The target is an alpha/beta hydrolase family protein from Armatimonadota.

Target sequence: MSNKSTLILHGWGGNKPEHWQEHLAATLTAAGQTVHYPKLPEPTAPNLELWIAGQEAAFAAAGDPDNLTVVCHSLGAITYLHVASRATAKLAERVLLVAPPYVVPGIPPWSAPATVDTFFPPPLNADAIAKAATVTHLVGGNDDDYATWEQMETYAKRLGIECTMLPGAGHISPYWGYGKWEWVENWCLGSAELPPVAKK

Starting nanobody, numbered sequentially along the chain: QVQLVETGGGLVQAGGSLRLSCAASGNIFSIFVMGWFRQAPGKQRELVAAIYRDGITAYADSVKGRFTISRDNTKGSVYLQMNSLKPEDTAVYYCAAALLFRGKPSETYWGRGTQVTVSS

Structure prediction before any mutation:
Amino acid sequence: MSNKSTLILHGWGGNKPEHWQEHLAATLTAAGQTVHYPKLPEPTAPNLELWIAGQEAAFAAAGDPDNLTVVCHSLGAITYLHVASRATAKLAERVLLVAPPYVVPGIPPWSAPATVDTFFPPPLNADAIAKAATVTHLVGGNDDDYATWEQMETYAKRLGIECTMLPGAGHISPYWGYGKWEWVENWCLGSAELPPVAKK
Amino acid sequence: QVQLVETGGGLVQAGGSLRLSCAASGNIFSIFVMGWFRQAPGKQRELVAAIYRDGITAYADSVKGRFTISRDNTKGSVYLQMNSLKPEDTAVYYCAAALLFRGKPSETYWGRGTQVTVSS
């Protein structure tokens, strides 16, 4: 019970102080939990292999997968799918995939830096996901700019995991009102259960 | 459905600064990305900077560290602060915007352009 830990995996660009992952790290640390919150390299021009290696190093440093909760946001969730597909052993007890994008960035003529393109399509390996964690759950909004709910449901179906739609949650980011997200903090502390609940 | 009007272009000496403004009208609350493109004579139009409604930005490599894009979603306005200007920045600068419906891109709406000329 007292040896539970949490690994927080950010998305593109890292997080500003108001992001729910920043609040989560602070709340869990104040509660005495061990928190792993790596800064992945070049977050505004991410490299797939460096992000995979960064997450792999974080899992190795966390250790003790039977007591590890993992919370991934956006491109961090996509990167986790790559990490899990390569893993040879269990990585965590519980994994939350928050707002995984579907759309390859770069809606012509609006090309994003090409480095993000290499993250897509992520491997959708149901066997690997099941071996990587005891529970994996996907949560997303129905109005996300980077994926439809149908596309996120397709991810969940192909991964063999359950999913939850939060109406109006968008990309589950500060722009959409997800500064502090009480449910995820309580879930990581052990005082709330799946399925995820929208911010208050 | 969206109309875009650029202002702030002009003539400036190398090393100088300009600030471009673009005002959108029409269906402004559906705009998910706004930005600036430029086209020099004889060249293809290229992305200069983009800003998404959640604040994510992208820049062309040639302008990183010199140009800053910002956005006011309530006004439907986008701005480009251009510092340390070089003669190779000379171009017509176009404001652009796109909506996103259910994960699919909309057509891109274009302004008529504003001339930026950087003298050596």
């Amino acid at each position: 019970m007292s040896n539970k830990s949490t690994l927080i995996l950010h998305g593109w660009g890292g997080n500003k102080p108001e992001h729910w992952q920043e609040h989560l790290a602070a709340t869990l640390t104040a509660a005495g939990q061990t928190v792993h919150y790596p800064k992945l390299p070049e977050p505004t021009a991410p490299n797939l292999e460096l992000w995979i290696a960064g997450q792999e190093a974080a899992f190795a440093a966390a250790g003790d997968p039977d007591n590890l909760t993992v919370v991934c946001h956006s491109l961090g969730a996509i990167t986790y799918l790559h990490v899990a597909s390569r893993a040879t052993a269990k990585l965590a007890e519980r994994v939350l995939l928050v707002a995984p994008p579907y759309v390859v960035p770069g809606i012509p003529p609006w090309s994003a830096p090409a480095t993000v393109d290499t993250f897509f399509p992520p491997p959708l390996n149901a066997d690997a996901i099941a071996k990587a964690a005891t529970v994996t759950h996907l949560v997303g909004g129905n109005d996300d700019d980077y994926a439809t709910w149908e596309q996120m449901e397709t991810y969940a179906k192909r991964l063999g995991i359950e999913c939850t739609m939060l109406p109006g949650a968008g990309h589950i980011s500060p722009y959409w009102g997800y500064g502090k997200w009480e449910w995820v903090e309580n879930w990581c502390l052990g005082s709330a259960e799946l399925p995820p609940v929208a911010k208050k | 459905q969206v109309q875009l009007v650029e202002t702030g272009g002009g003539l400036v000496q190398a090393g100088g600064s300009l600030r471009l403004s673009c005002a959108a009208s029409g269906n402004i609350f559906s705009i998910f990305v706004m930005g600036w493109f430029r086209q020099a004579p004889g060249k293809q139009r290229e992305l200069v900077a983009a800003i998404y409604r959640d604040g994510i930005t992208a820049y062309a490599d040639s302008v990183k560290g010199r140009f800053t894009i910002s956005r006011d979603n309530t006004k439907g306005s986008v701005y480009l602060q251009m510092n340390s200007l070089k003669p190779e920045d000379t171009a017509v600068y176009y404001c652009a915007a796109a909506l996103l419906f259910r994960g699919k891109p909309s057509e891109t709406y274009w302004g008529r352009g504003t001339q930026v000329t950087v003298s050596s």

All structures and binding effects described here come from computation, not from measurement.

Round 1 makes the mutation R53N in the binder's CDR2, and predicted binding is weaker. In the parent sequence, Arg53 forms a salt bridge with target Asp145 and lies against target Tyr175 and Trp176. Asparagine is shorter and uncharged, so it probably cannot serve both the acid and the rings, although the variant has no reliable pose to confirm this.

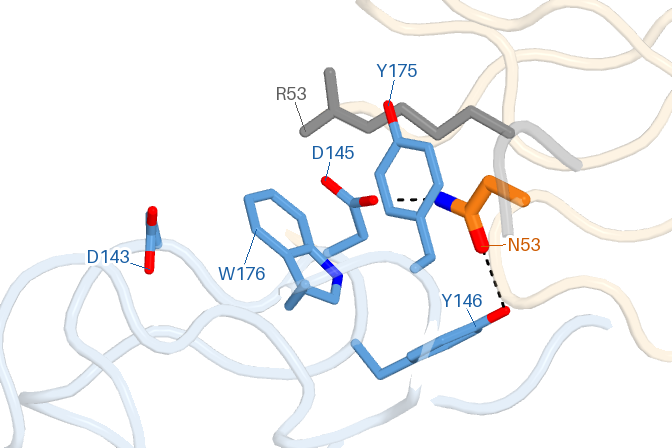
R53N is shown with target Asp145, Tyr175 and Trp176, with the old side chain gray, the new one orange and target residues blue. The close-ups each come from a single predicted structure, whose polar contacts are dashed; some don't hold up in repeat predictions, and the text doesn't count them.

In round 2, A96L in CDR3 has a negative predicted effect. The binder's Ala96 rests against target Trp110, and with leucine there the complex cannot be placed with confidence. The small methyl group may be leaving room that the indole ring needs.

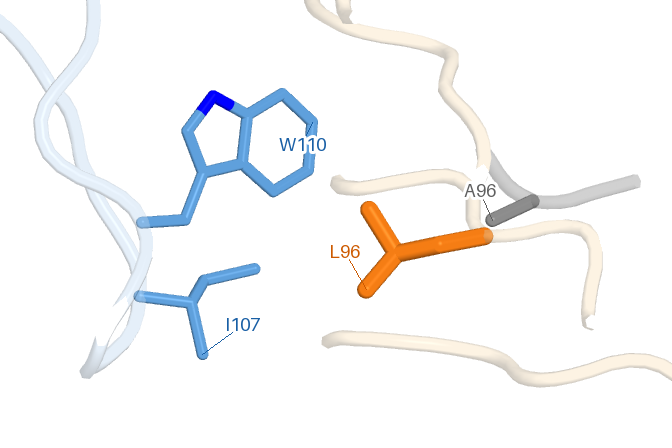
A96L is shown with target Ile107 and Trp110.

D54P, in round 3, gives a poorer predicted binder. Asp54 in CDR2 hydrogen-bonds to target Tyr146 and touches target Tyr175. Proline has no polar side chain and restricts the backbone; either could matter, and the variant's pose is too uncertain to tell which.

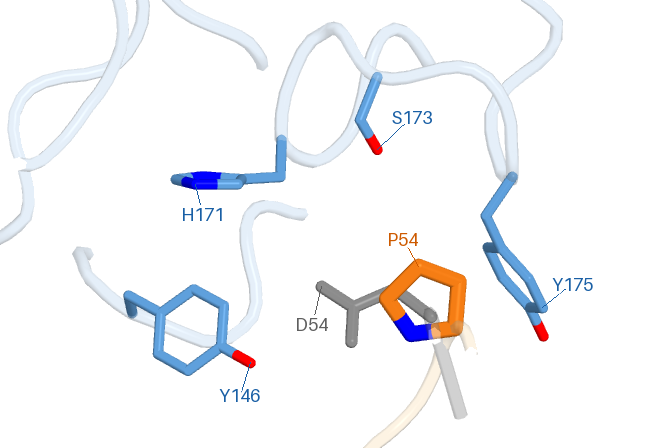
D54P, laid onto the parent's pose, is shown with target Tyr146, Ser173 and Tyr175.

Round 4 tries R53W, and predicted binding weakens. No dependable pose emerges. Tryptophan could in principle stack with target Tyr175 and Trp176, but it cannot replace the salt bridge to target Asp145, which suggests that size alone does not stand in for arginine.

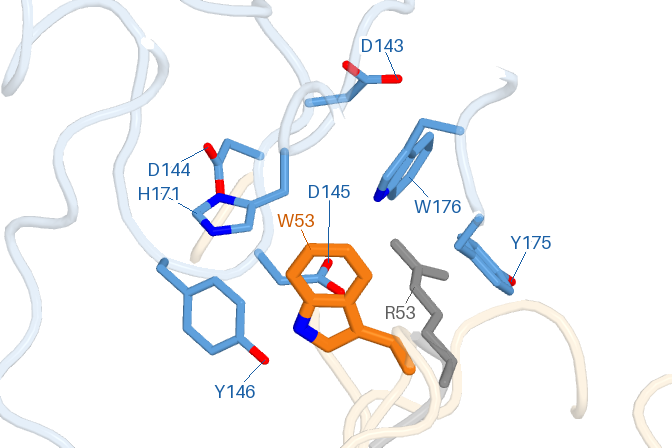
R53W, laid onto the parent's pose, is shown with target Asp145, Tyr175 and Trp176.

Round 5 combines A50L in CDR2 with A96I and A97L in CDR3, for a negative predicted effect. The binder's Ala50 and Ala96 both contact target Trp110, while Ala97 only grazes it. The variant's placement is uncertain. Crowding around the indole would agree with round 2, but no single mutation can be blamed.

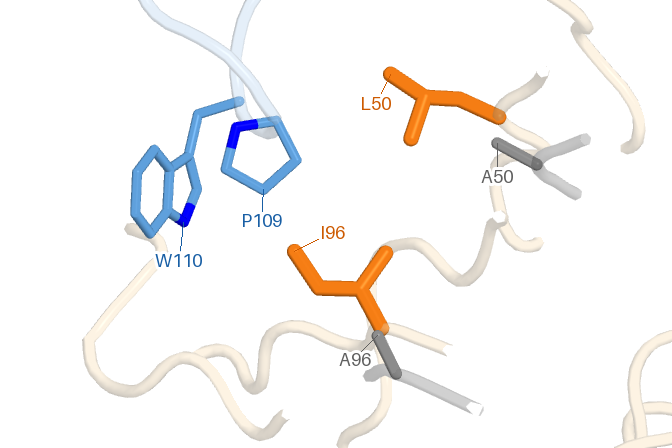
A96I and A50L are shown with target Pro109 and Trp110.

With M34I in CDR1, round 6 yields a poorer predicted binder. The binder's Met34 has only marginal contact with target Trp110, and the isoleucine variant lacks a trustworthy pose. The contacts do not explain the loss.

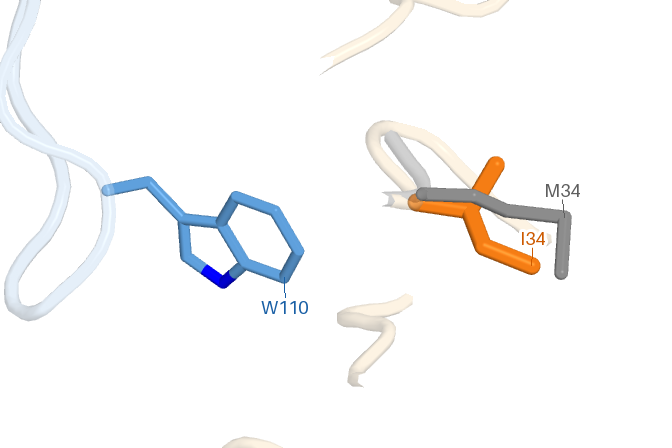
M34I, laid onto the parent's pose, is shown with target Trp110.

Round 7 brings together G35F in CDR1, I56L in CDR2 and R102K in CDR3, and predicted binding is much weaker. In the parent sequence, Gly35 sits at the edge of target Trp110, Ile56 leans on target Trp12, and Arg102 brushes target Thr148. The variant does not settle into a convincing pose. A phenyl ring in place of glycine is the most drastic change and could crowd target Trp110, but its effect cannot be separated from the other two.

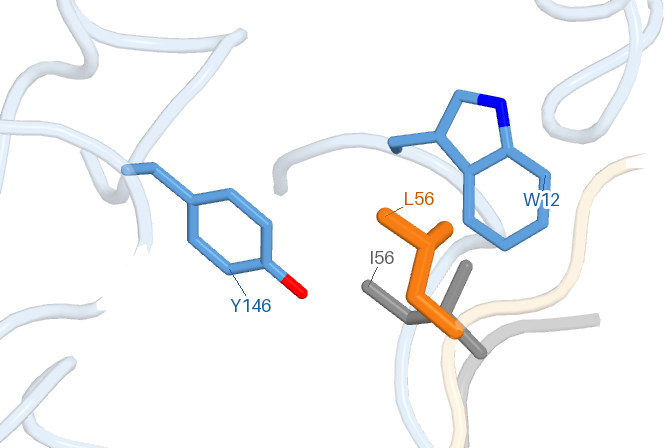
I56L is shown with target Trp12 and Tyr146.

Round 8 introduces F32V in CDR1, and predicted binding is stronger. Phenylalanine and valine both lie against target Asp145, so the contacts offer no clear reason. Perhaps a compact side chain fits more easily beside that acidic residue. F32V is carried forward into the parent sequence.

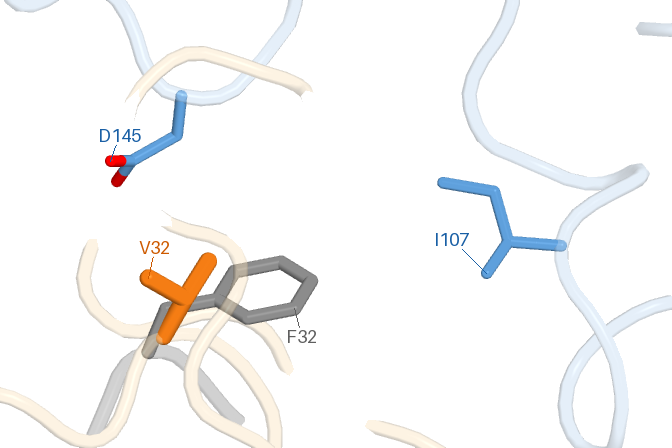
F32V is shown with target Ile107 and Asp145.

V33I, the CDR1 mutation of round 9, leaves predicted binding about the same. Both branched side chains press against target Trp110, and the extra carbon seems to be accommodated without benefit. The parent sequence keeps Val33.

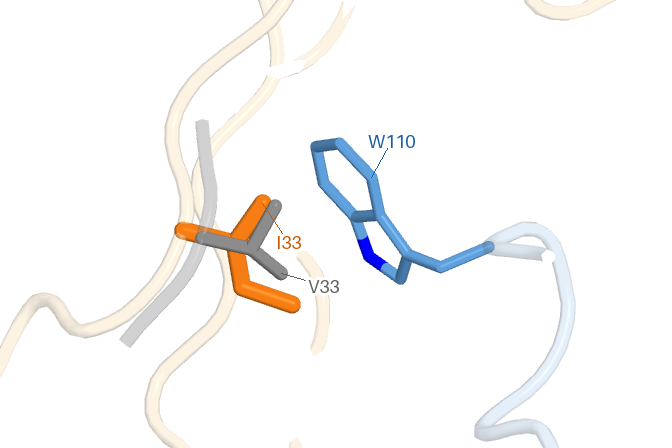
V33I is shown with target Trp110.

In round 10, P105V in CDR3 has a neutral predicted effect. The binder's Pro105 now only skims target Ile107, and valine lightly touches both that residue and target Trp110. Such glancing contacts probably contribute little, and the proline stays.

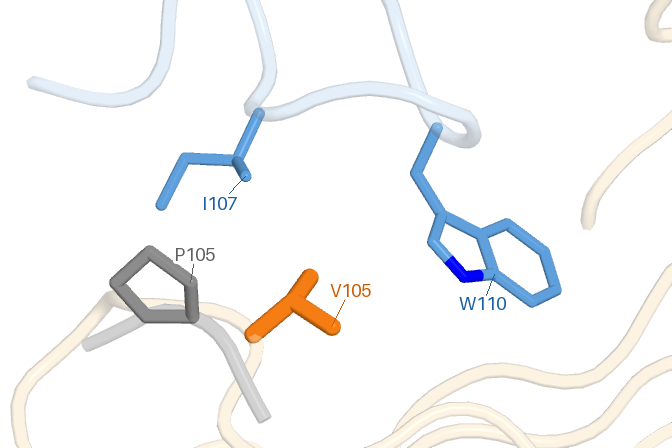
P105V is shown with target Ile107 and Trp110.

Round 11 makes Y52N in CDR2, and the result is a far better predicted binder. Tyr52 lay against target Tyr146, whereas Asn52 makes only slight contact with target Trp12. The pose shifts, and the new interactions come from neighboring binder residues. Arg53 gains a hydrogen bond to target Tyr175, and Asp54 trades its bond to target Tyr146 for bonds to target Ser173 and the backbone of target Tyr175. The binder's framework Phe37 also loses contact with target Pro109.

A plausible reading is that the bulky tyrosine kept CDR2 from seating well against the target loop that carries Ser173 and Tyr175. Y52N joins F32V in the parent sequence.

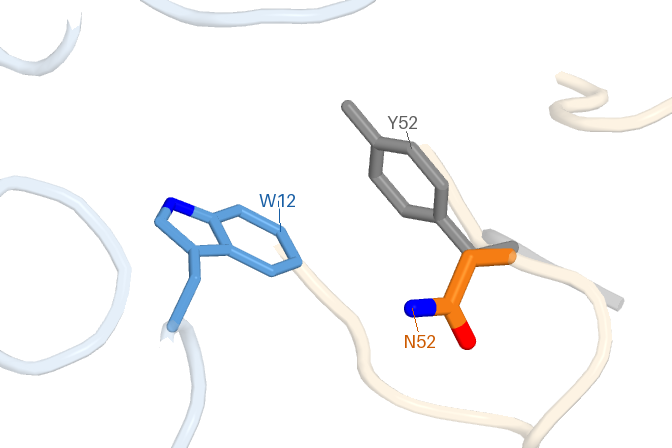
Y52N is shown with target Trp12, with the old binder laid onto the new pose.

R53H, in round 12, makes predicted binding much weaker. The binder's His53 still touches target Tyr175, but the hydrogen bond to it is gone, as are the salt bridge to target Asp145 and the contact with target Trp176. Histidine is shorter than arginine and mostly uncharged at neutral pH, so it likely lacks both the reach and the charge this site calls for.

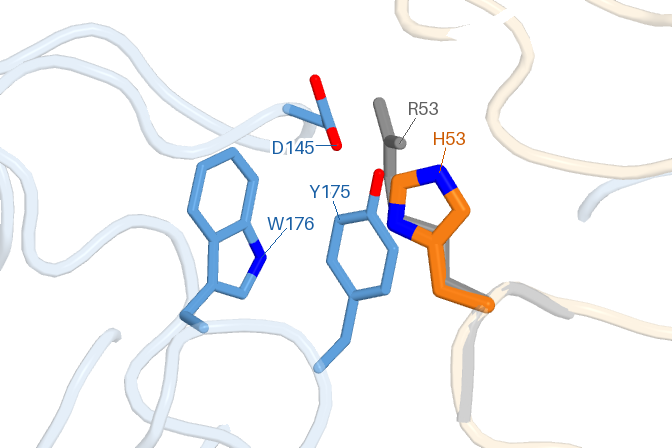
R53H is shown with target Asp145, Tyr175 and Trp176.

Round 13 tests P105V on the updated parent sequence, and predicted binding is essentially unchanged. The light touch of proline on target Ile107 becomes a light touch of valine on target Pro108. The binder's Arg102 also loses its hydrogen bond to the backbone of target Asp144 and its contact with target Asp145, which suggests that these are dispensable. The mutation is not kept.

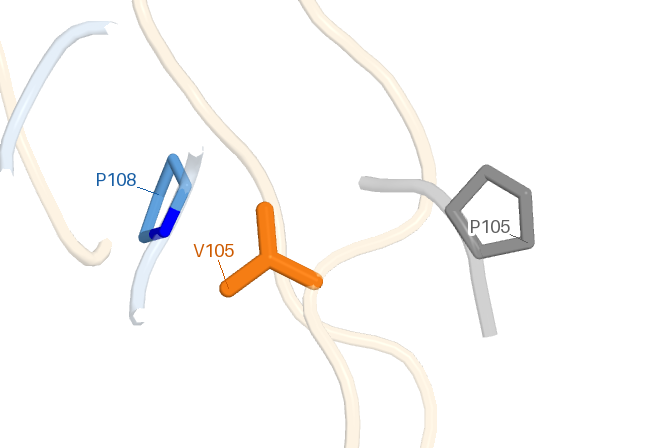
P105V is shown with target Pro108, with the old binder laid onto the new pose.

Round 14 tries M34Y, with no appreciable predicted effect. Like methionine, tyrosine at this binder position scarcely reaches target Trp110. Since this large ring is tolerated, bulk is an unlikely explanation for the isoleucine result in round 6, though the parent sequence has changed since then. Met34 stays.

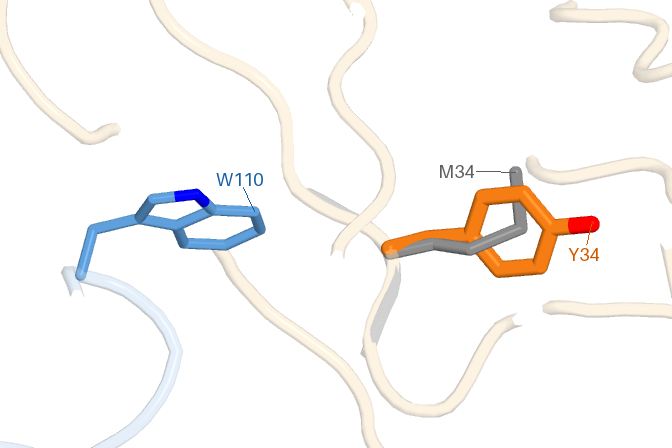
M34Y is shown with target Trp110.

In round 15, R53N on the current parent sequence gives a poorer predicted binder. Asn53 keeps some contact with target Tyr175 but gives up the hydrogen bond to it, the salt bridge to target Asp145 and the contact with target Trp176. Elsewhere in the binder, Leu100 comes against target Asp145 and Arg102 leaves target Thr148. Asparagine, tryptophan and histidine all fall short at position 53, pointing to arginine's combination of length, positive charge and hydrogen-bond donors.

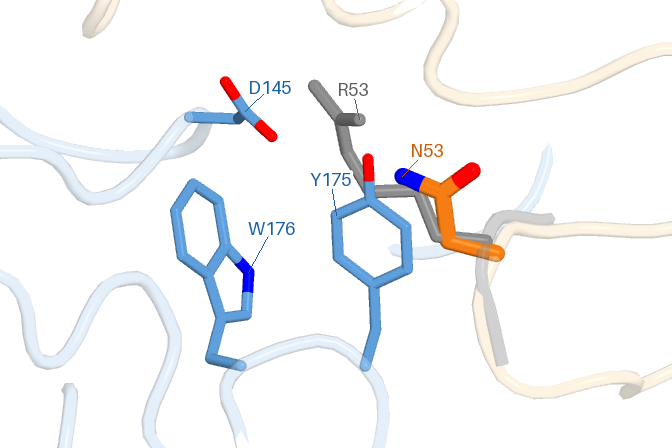
R53N is shown with target Asp145, Tyr175 and Trp176.

Round 16 combines A58N in CDR2 with A98S and L100K in CDR3, and the predicted effect is positive. The binder's Ala58 hardly reached target Thr44, while Asn58 hydrogen-bonds to the backbone of target Trp110 and lies against target Ala112 and Pro113. Position 98 moves from target Trp110 to target Pro108 as it becomes serine. Leu100 touched target Tyr146, and Lys100 instead rests against target Asp145, where a positive charge may help even though no salt bridge is modelled.

The pose shifts too. The binder's Val33 gains contact with target Pro108, and Asn52 forms a hydrogen bond to target Tyr146. Meanwhile, the binder's Ile56 leaves target Lys16, and Arg102 lets go of target Asp144 and Asp145. The gain cannot be assigned to any one of the three mutations, and all are carried forward.

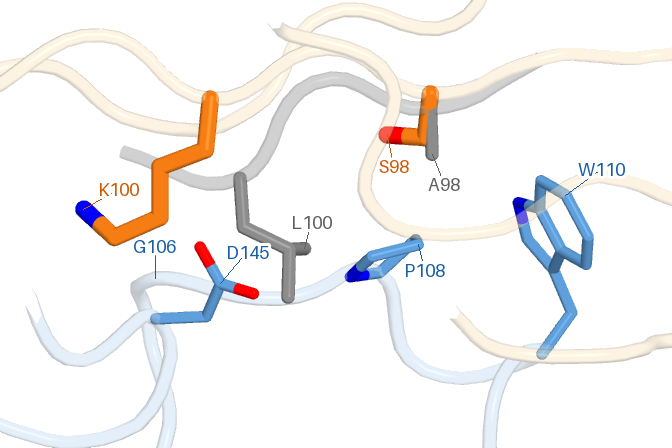
L100K and A98S are shown with target Pro108, Trp110 and Asp145, with the old binder laid onto the new pose.

The best design overall carries F32V, Y52N, A58N, A98S and L100K. It is a far better predicted binder than the starting nanobody, and its interface is modelled with confidence.

Final sequence: QVQLVETGGGLVQAGGSLRLSCAASGNIFSIVVMGWFRQAPGKQRELVAAINRDGITNYADSVKGRFTISRDNTKGSVYLQMNSLKPEDTAVYYCAASLKFRGKPSETYWGRGTQVTVSS

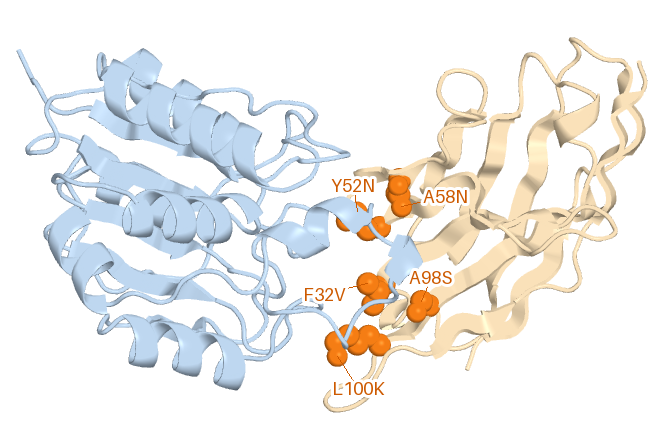
The whole final complex is shown with the target pale blue, the binder pale orange and the side chains that differ from the start as orange spheres.

The predictions favor a binder that holds two parts of this target. One is target Trp110, on a short helix, which sits against the binder's Val33, Phe37, Leu47, Ala50 and Ala96. This hydrophobic cradle appears to need room: alanine is preferred to leucine at 96, and isoleucine at 33 adds nothing. Added bulk at binder positions 35, 50 and 97 is also suspect, though it was tried only in combinations.

The other is the set of target loops bearing Asp145, Tyr146, Ser173, Tyr175 and Trp176. Here the predictions favor arginine at binder position 53, to pair with the acid and lie along the rings, and aspartate at 54, to accept hydrogen bonds. They also favor smaller side chains over aromatic ones nearby, with asparagine at 52 and valine at 32. The binder's Asn58, Ser98 and Lys100 are supported as a set, and its Ile56 covers target Trp12 and Gly13. Binder positions 34 and 105 show no predicted gain from the mutations tried. The changes to avoid are replacing the binder's Arg53, putting proline at 54 or isoleucine at 34, and filling the space around target Trp110.